# Designing a minibinder against a Bifidobacterium Wbl-type protein

The target is a 4Fe-4S Wbl-type domain-containing protein from Bifidobacterium.

Target sequence: MNGRDMMPACARIAAVDPAMADRMWNTTTDDDGRDLVDERMRGKGRVLCAACPMRLDCISRALVNGWKDKAVYGGLDYASRWTLARLIARDLHIADGGLHRIPRSRVRDWLAEHPDWGERMRRDGRDYWRRTKRRQRSRREYTHDDPLSLPTEPVPKGLVQGSLF

Starting binder sequence: MIDVAVTVAERREGESPEAFFERGQERADEVADELVREINELLEFAGLPYRAHVIFSGHAYAAKGRYPLRVRLRPAS

Folding the sequences together gives this model.
Amino acid sequence: MNGRDMMPACARIAAVDPAMADRMWNTTTDDDGRDLVDERMRGKGRVLCAACPMRLDCISRALVNGWKDKAVYGGLDYASRWTLARLIARDLHIADGGLHRIPRSRVRDWLAEHPDWGERMRRDGRDYWRRTKRRQRSRREYTHDDPLSLPTEPVPKGLVQGSLF
Amino acid sequence: MIDVAVTVAERREGESPEAFFERGQERADEVADELVREINELLEFAGLPYRAHVIFSGHAYAAKGRYPLRVRLRPAS
């Protein structure tokens, strides 16, 4: 039954070193209660998720449930998940934030049917970053309450940083 | 292909930009080798049939001691 072992790398590591697994895929806190992220460990975690046979199931579960925490699911931080959820909703003609209304298998199948989803997600994140910079310049010249330049959901902080690569 | 950005160095007081860049480049090469080794140990522990390789390191944030490393997974042979 070796090919049916459904324990992913994150679970195997958590079983022997839960503190390492937390640094790779979860959030830890400093003494002030602020989230502490280990950049190098998160990078290792992303590589392991890229190799995980359950990756698409993991991503689809996080997207359908709309999890907004800073943990990593299928190699994706929240900023990436936010971007990908909007991309999929757009392709499926569903309103922003509406993925919770469809079966997880539909999202997983979409991911499987679009093997370039990662490249599309990264491109959309960069495009959103560029539009956000233009809107910030426009708001300094005009009023701050232009509804056409604001997203319907709050912008995650990581999206602004992630678009630089 | 997986991007892994790491901070490998912080500029020292009085260090010229050229000296910092050279030190950061050397340190980035060392960190890339360490990272690949560590990832491959984890892949083996997890029973995953892949091995990690670094394709190249860029210089996008070299002035801040930060290097975007690109990791590719290849089948284990």

All structures and binding outcomes here are computed rather than measured.

## 1. I2M and L42V

Do the swaps I2M and L42V make the starting binder stick better to the target?

Prediction: No, binding becomes far worse. Binder I2, on the first strand, lies against target R46, V47 and A50, while L42, on the binder's helix, reaches target I13, M24 and L48. The variant cannot be placed reliably, so its contacts are unknown. Valine may be too short for that hydrophobic patch, but either swap could be responsible. The starting design remains the current lead.

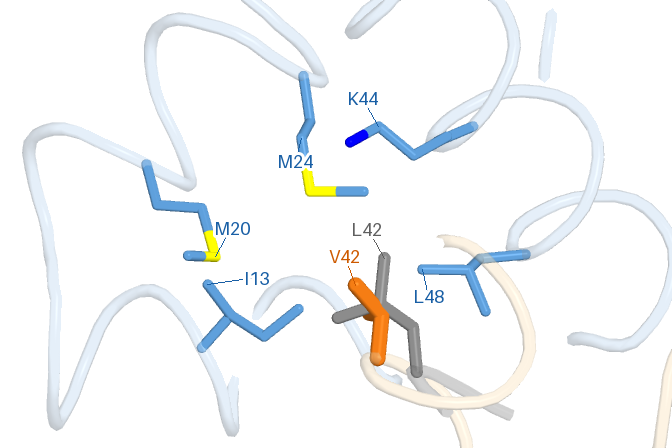
Binder swap L42V, with the old side chain in gray and the new in orange, beside target I13, M24 and L48 in blue. Each close-up shows one of several predicted models, with close polar atoms joined by dashes; the discussion ignores those that don't recur across predictions.

## 2. V6L and Y61D

Suppose V6L and Y61D are present. Is this a poorer binder?

Prediction: No, a far better one. Binder V6 touches only target R40, whereas the longer leucine also reaches E39, plausibly along the carbon stems of those charged side chains. In a binder loop, Y61 rests on target L164, but aspartate there has no lasting contact. The gain cannot be assigned to one swap, and both enter the current lead.

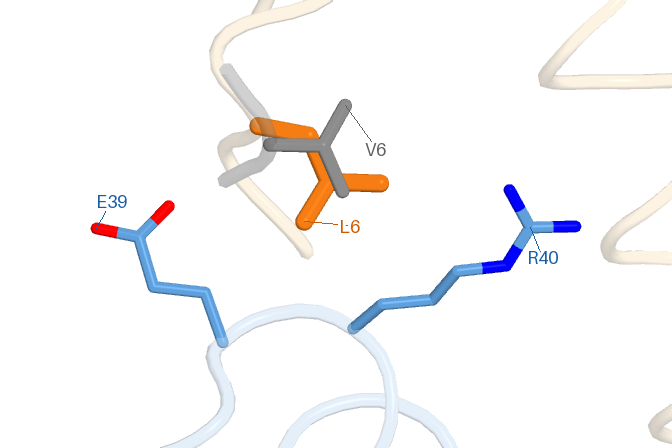
Binder swap V6L beside target E39 and R40.

## 3. A5V and L35H

Is A5V with L35H a favourable change for binding?

Prediction: No, it is unfavourable. Binder A5 grazes target E39, and valine makes no steady contact. Binder L35 lies against target K44, and histidine adds R40. The binder shifts, bringing its L42 onto target K44 but losing both L6's packing and the salt bridge from its R66 to target E39. Those losses may outweigh the gains. Neither swap is kept.

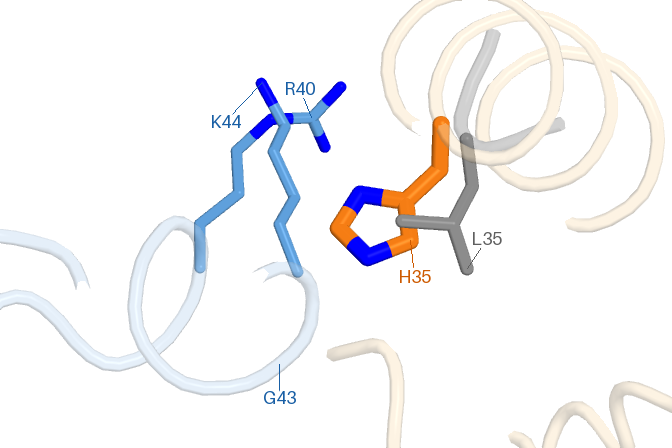
Binder swap L35H near target R40 and K44, with the old binder overlaid on the new pose.

## 4. T7I and I39T

Do T7I and I39T tighten the binder's hold?

Prediction: No, binding stays roughly where it was. Binder position 7 loses a faint contact with target E39, and position 39 keeps target V47 but lets go of K44. Binder L6 also loses its packing. In possible compensation, binder V4 gains a backbone hydrogen bond to target R46, and binder L35 and L42 pick up target R40 and K44, respectively. The current lead is unchanged.

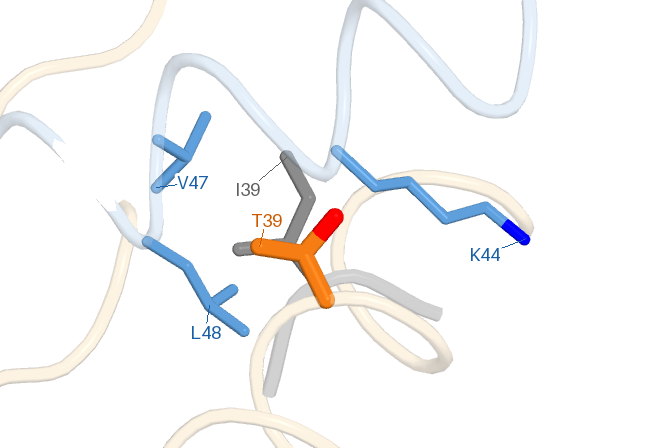
Binder swap I39T near target K44 and V47, with the old binder overlaid on the new pose.

## 5. E34M and V71I

With E34M and V71I, does the design become a poorer binder?

Prediction: Yes, a far poorer one. On the binder's helix, E34 forms a salt bridge with target R40, which the uncharged methionine only brushes. On the third strand, binder position 71 meets target V47 with either side chain. The lost charge pair is the likelier cause, although the swaps are not tested separately. Both are dropped.

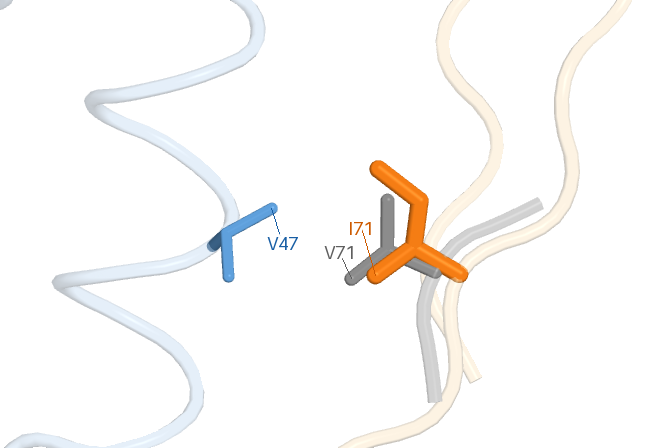
Binder swap V71I beside target V47.

## 6. L42I and L48I

Does the pairing of L42I and L48I favour binding?

Prediction: No, it is strongly unfavourable. Binder position 42 keeps target I13 and L48 but loses M24, while the binder's own position 48, in a loop, stays on target A51. The pose moves, parting binder F45 from target I13 and binder Y50 from target A51. Isoleucine branches closer to the backbone than leucine, so shape may matter here as well as hydrophobicity. The current lead stands.

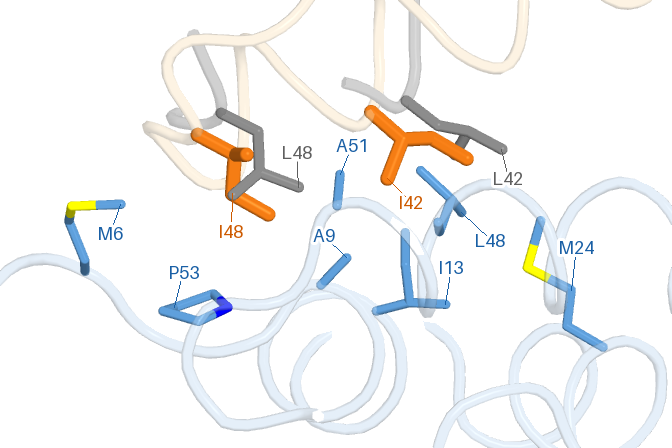
Binder swaps L42I and L48I among target I13, M24, L48 and A51.

## 7. L35T and E38Q

Does the binder stick better with L35T and E38Q?

Prediction: No, binding is far worse. In the current lead, L35 rests on target K44, and E38 forms salt bridges with target R40 and K44. No dependable pose emerges for the variant. Glutamine removes the negative charge and threonine offers less nonpolar surface, either of which could loosen the grip on this basic patch. Neither is kept.

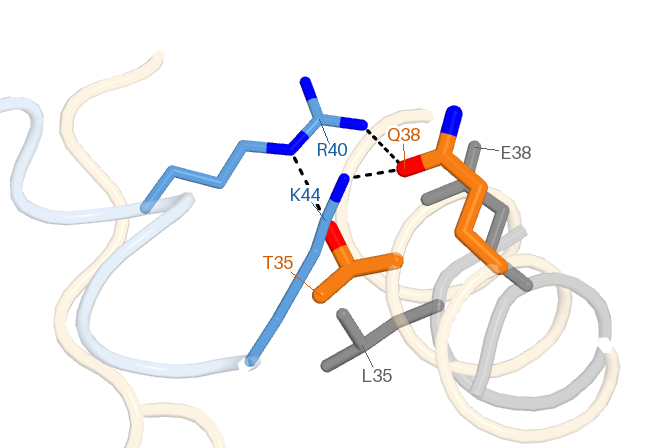
Binder swaps E38Q and L35T beside target R40 and K44.

## 8. A5V and A46V

Suppose the binder carries A5V and A46V. Does it bind more poorly?

Prediction: No, it binds better. On the binder's helix, A46 touches only target A9, while the larger valine also reaches R12 and I13 and makes a backbone hydrogen bond to R12. As the pose shifts, binder L48 gains target C52, binder L42 trades target I13 and M24 for K44, and binder F45 stops packing against target R12.

Binder position 5 only grazes target E39 before and after, so fuller packing at 46 is the more plausible explanation, though unproven. Both swaps join the current lead.

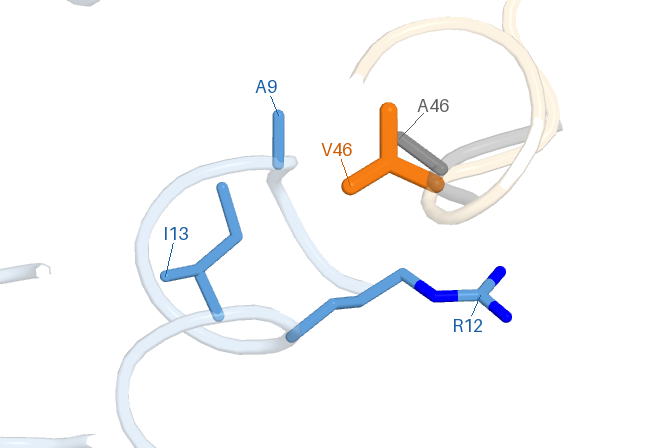
Binder swap A46V near target A9, R12 and I13, with the old binder overlaid on the new pose.

## 9. G58Q and H59I

Are G58Q and H59I together favourable for binding?

Prediction: No, they are unfavourable. Neither of these binder loop positions holds a steady target contact before or after, so direct contacts do not explain the result. The pose does shift, perhaps because replacing flexible glycine alters the loop. Both swaps are left behind.

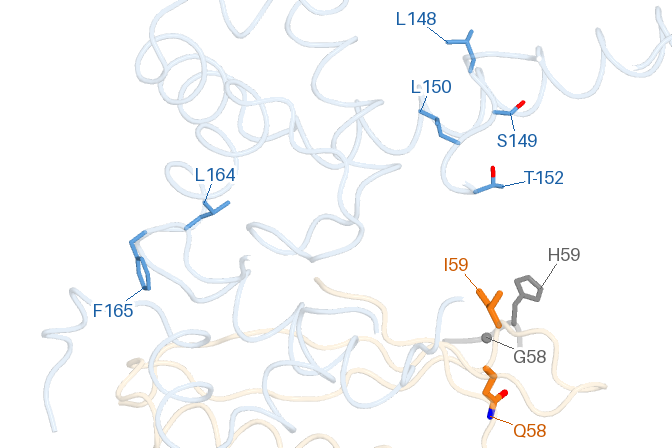
Binder swaps H59I and G58Q with target L148, L150, L164 and F165.

## 10. L35I and A62Q

Do L35I and A62Q improve binding?

Prediction: No, it stays about level. Isoleucine at binder position 35 preserves leucine's contact with target K44, and loop position 62 has no lasting contact either way. Binder T7 gains a backbone hydrogen bond to target E39, and binder L42 exchanges target K44 for M24. Position 35 appears to tolerate a similar hydrophobic residue, but the current lead stays as it is.

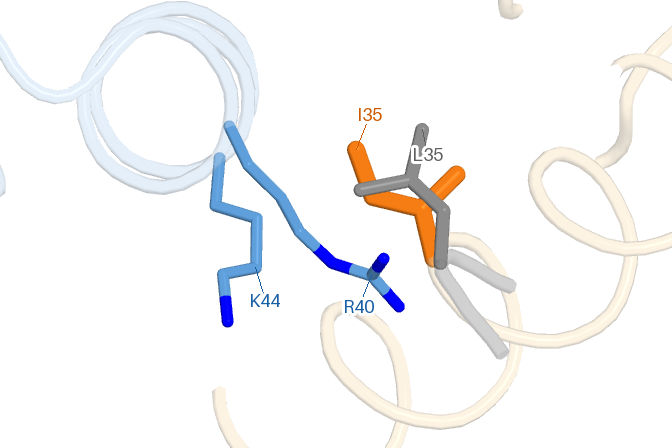
Binder swap L35I beside target R40 and K44.

## 11. L6N and L73R

If L6N and L73R are introduced, is the result a poorer binder?

Prediction: Yes, a much poorer one. Binder L6 normally lies along target E39 and R40, and binder L73, on the third strand, covers target V47, A50 and A51. The variant has no trustworthy pose. A charged arginine probably suits that nonpolar patch badly, though asparagine may also give up useful packing. Both swaps are discarded.

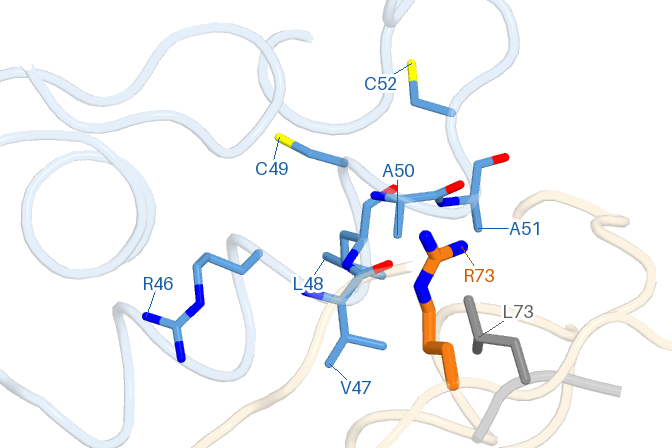
Binder swap L73R near target V47, A50 and A51, with the variant overlaid on the earlier design's pose.

## 12. D3N and E38G

Is combining D3N with E38G favourable for binding?

Prediction: No, it is highly unfavourable. Beforehand, binder D3 has a backbone hydrogen bond to target R46, and binder E38 pairs with target R40 and K44. The new contacts are unknown because the variant cannot be positioned with confidence. Glycine removes the charge and tends to destabilize helices. Together with E38Q, this suggests that E38 matters, though neither swap occurs alone. The current lead is retained.

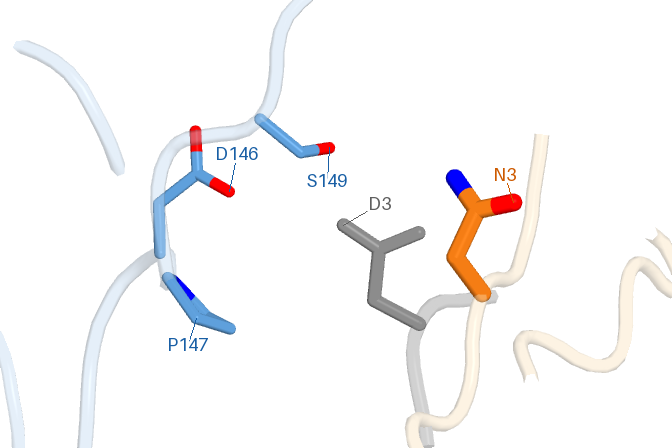
Binder swap D3N with target D146, P147 and S149, the variant overlaid on the earlier design's pose.

## 13. L48F and H59Q

Do L48F and H59Q help the binder stick?

Prediction: No, binding is much the same. Binder L48 touches target A51 and C52, and the larger phenylalanine adds A9 and P53. Binder position 59 still lacks a steady contact. The ring seems to fit, but touching more residues brings no clear predicted benefit. Neither swap is carried forward.

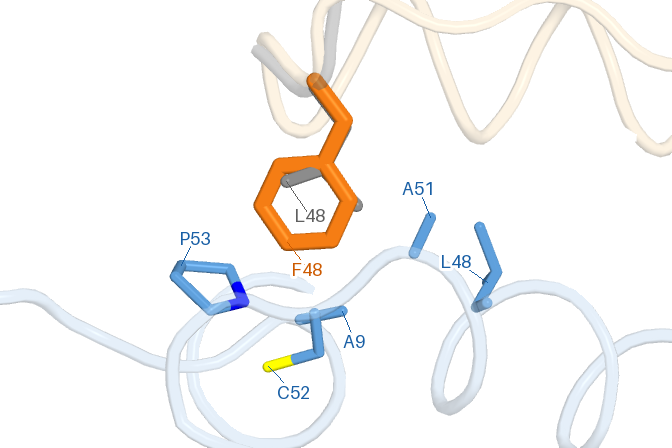
Binder swap L48F among target A9, A51, C52 and P53.

## 14. V4I and F21S

Suppose V4I and F21S are made. Does the binder become a poorer one?

Prediction: No, a better one. Binder position 4 sits against target G43 before and after, and helix position 21 has no steady target contact in either form. Isoleucine may better fill the space over a glycine, which lacks a side chain, but the unchanged contacts do not settle the cause. Both swaps pass into the current lead.

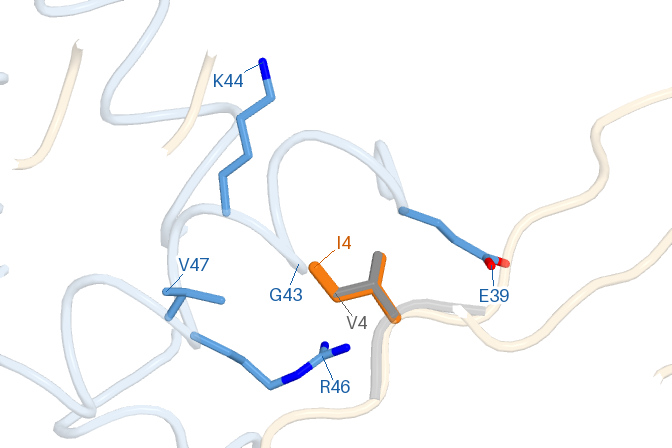
Binder swap V4I near target G43, R46 and V47.

## 15. V46T and L48M

Do V46T and L48M amount to a favourable change?

Prediction: They are neutral, neither favourable nor harmful. Threonine, shaped much like valine, keeps binder position 46 against target A9, R12 and I13, though the backbone hydrogen bond to R12 disappears. Methionine at binder position 48 retains target A51 and C52 and adds A9. These differences may be minor or may cancel. The current lead does not change.

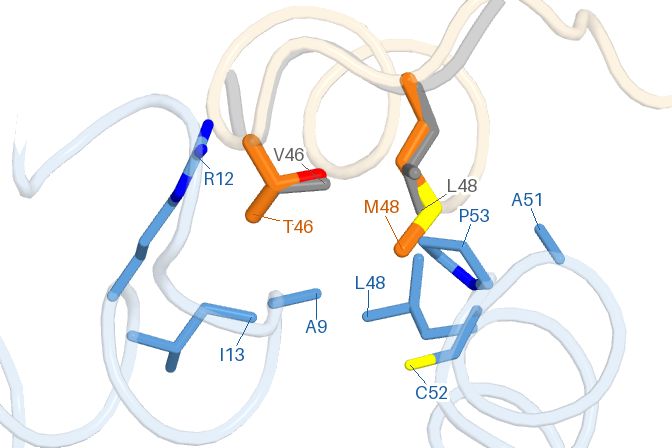
Binder swaps L48M and V46T among target A9, R12, I13, A51 and C52.

## 16. L43P and L73V

Is binding stronger with L43P and L73V?

Prediction: No, it is far weaker. Binder L43 rests on target L48, a contact that proline loses, possibly while distorting the helix. Binder L73 spans target V47, A50 and A51, whereas valine only skims V47. In the shifted pose, binder I2 and E44 gain contacts, but binder L35 and I39 leave target K44, and binder F45 leaves target I13. Either swap could drive this, and neither is kept.

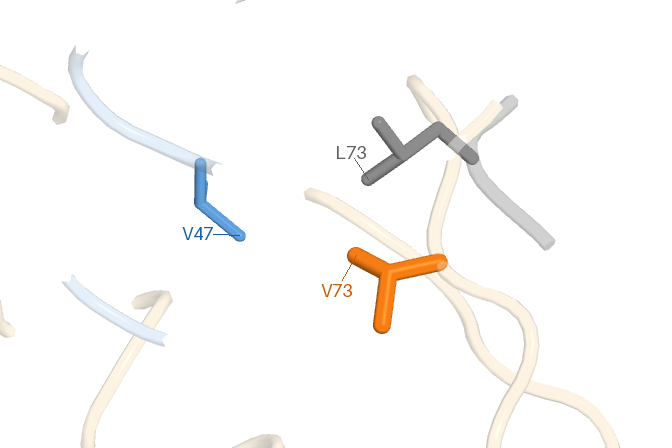
Binder swap L73V beside target V47, with the old binder overlaid on the new pose.

## 17. L6T and F45Y

With L6T and F45Y present, is this a poorer binder?

Prediction: Yes, a poorer one. Threonine at binder position 6 loses leucine's contacts with target E39 and R40. Binder F45 lies on target I13 and V16, while tyrosine makes a backbone hydrogen bond to target R12 instead. The pose shifts, and binder L48 loses target C52. Reduced nonpolar packing at either site may account for the decline. Both swaps are dropped.

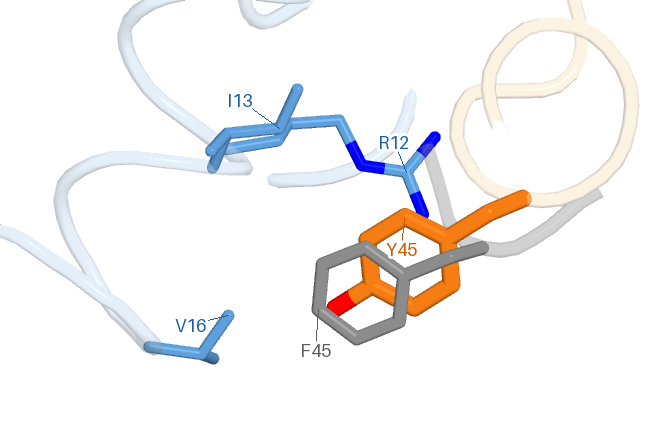
Binder swap F45Y beside target R12, I13 and V16.

## What the predictions favour

The best design overall is variant 14, carrying V4I, A5V, V6L, F21S, A46V and Y61D. It is predicted to bind far better than the starting design, and its interface is modelled with confidence.

Final binder sequence: MIDIVLTVAERREGESPEAFSERGQERADEVADELVREINELLEFVGLPYRAHVIFSGHADAAKGRYPLRVRLRPAS

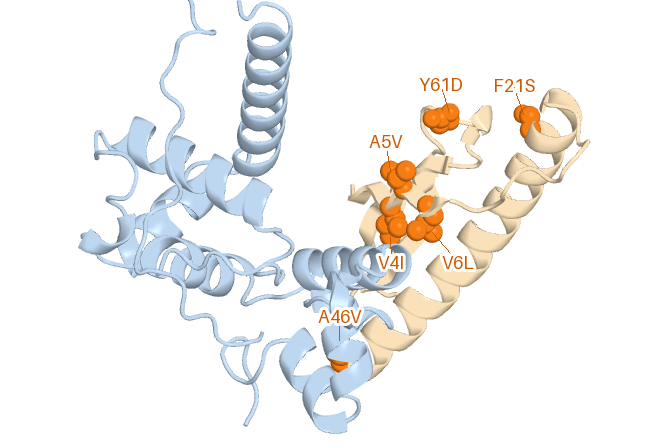
The final complex, with the target in pale blue, the binder in pale orange and side chains that differ from the start as orange spheres.

Because the swaps come in pairs, preferences at single positions are inferences. The predictions favour acidic residues at binder positions 34 and 38, facing the basic patch of target R40 and K44. Nearby, binder R66 pairs with target E39.

Most of the remaining interface calls for well-fitted hydrophobic side chains. On the binder's strands, these are isoleucine at 4 over target G43, leucine at 6 along target E39 and R40, and leucine at 73 across target V47, A50 and A51. On its helix, they are leucine or isoleucine at 35 against target K44, leucines at 42 and 43 against target L48, phenylalanine at 45 on target I13 and V16, and a valine-sized residue at 46 against target A9, R12 and I13. Binder position 48 appears to accept leucine, methionine or phenylalanine.

The predictions argue against removing either acidic charge, placing valine or isoleucine at 42, putting proline in the helix, shortening or charging position 73, and making positions 6 or 35 polar.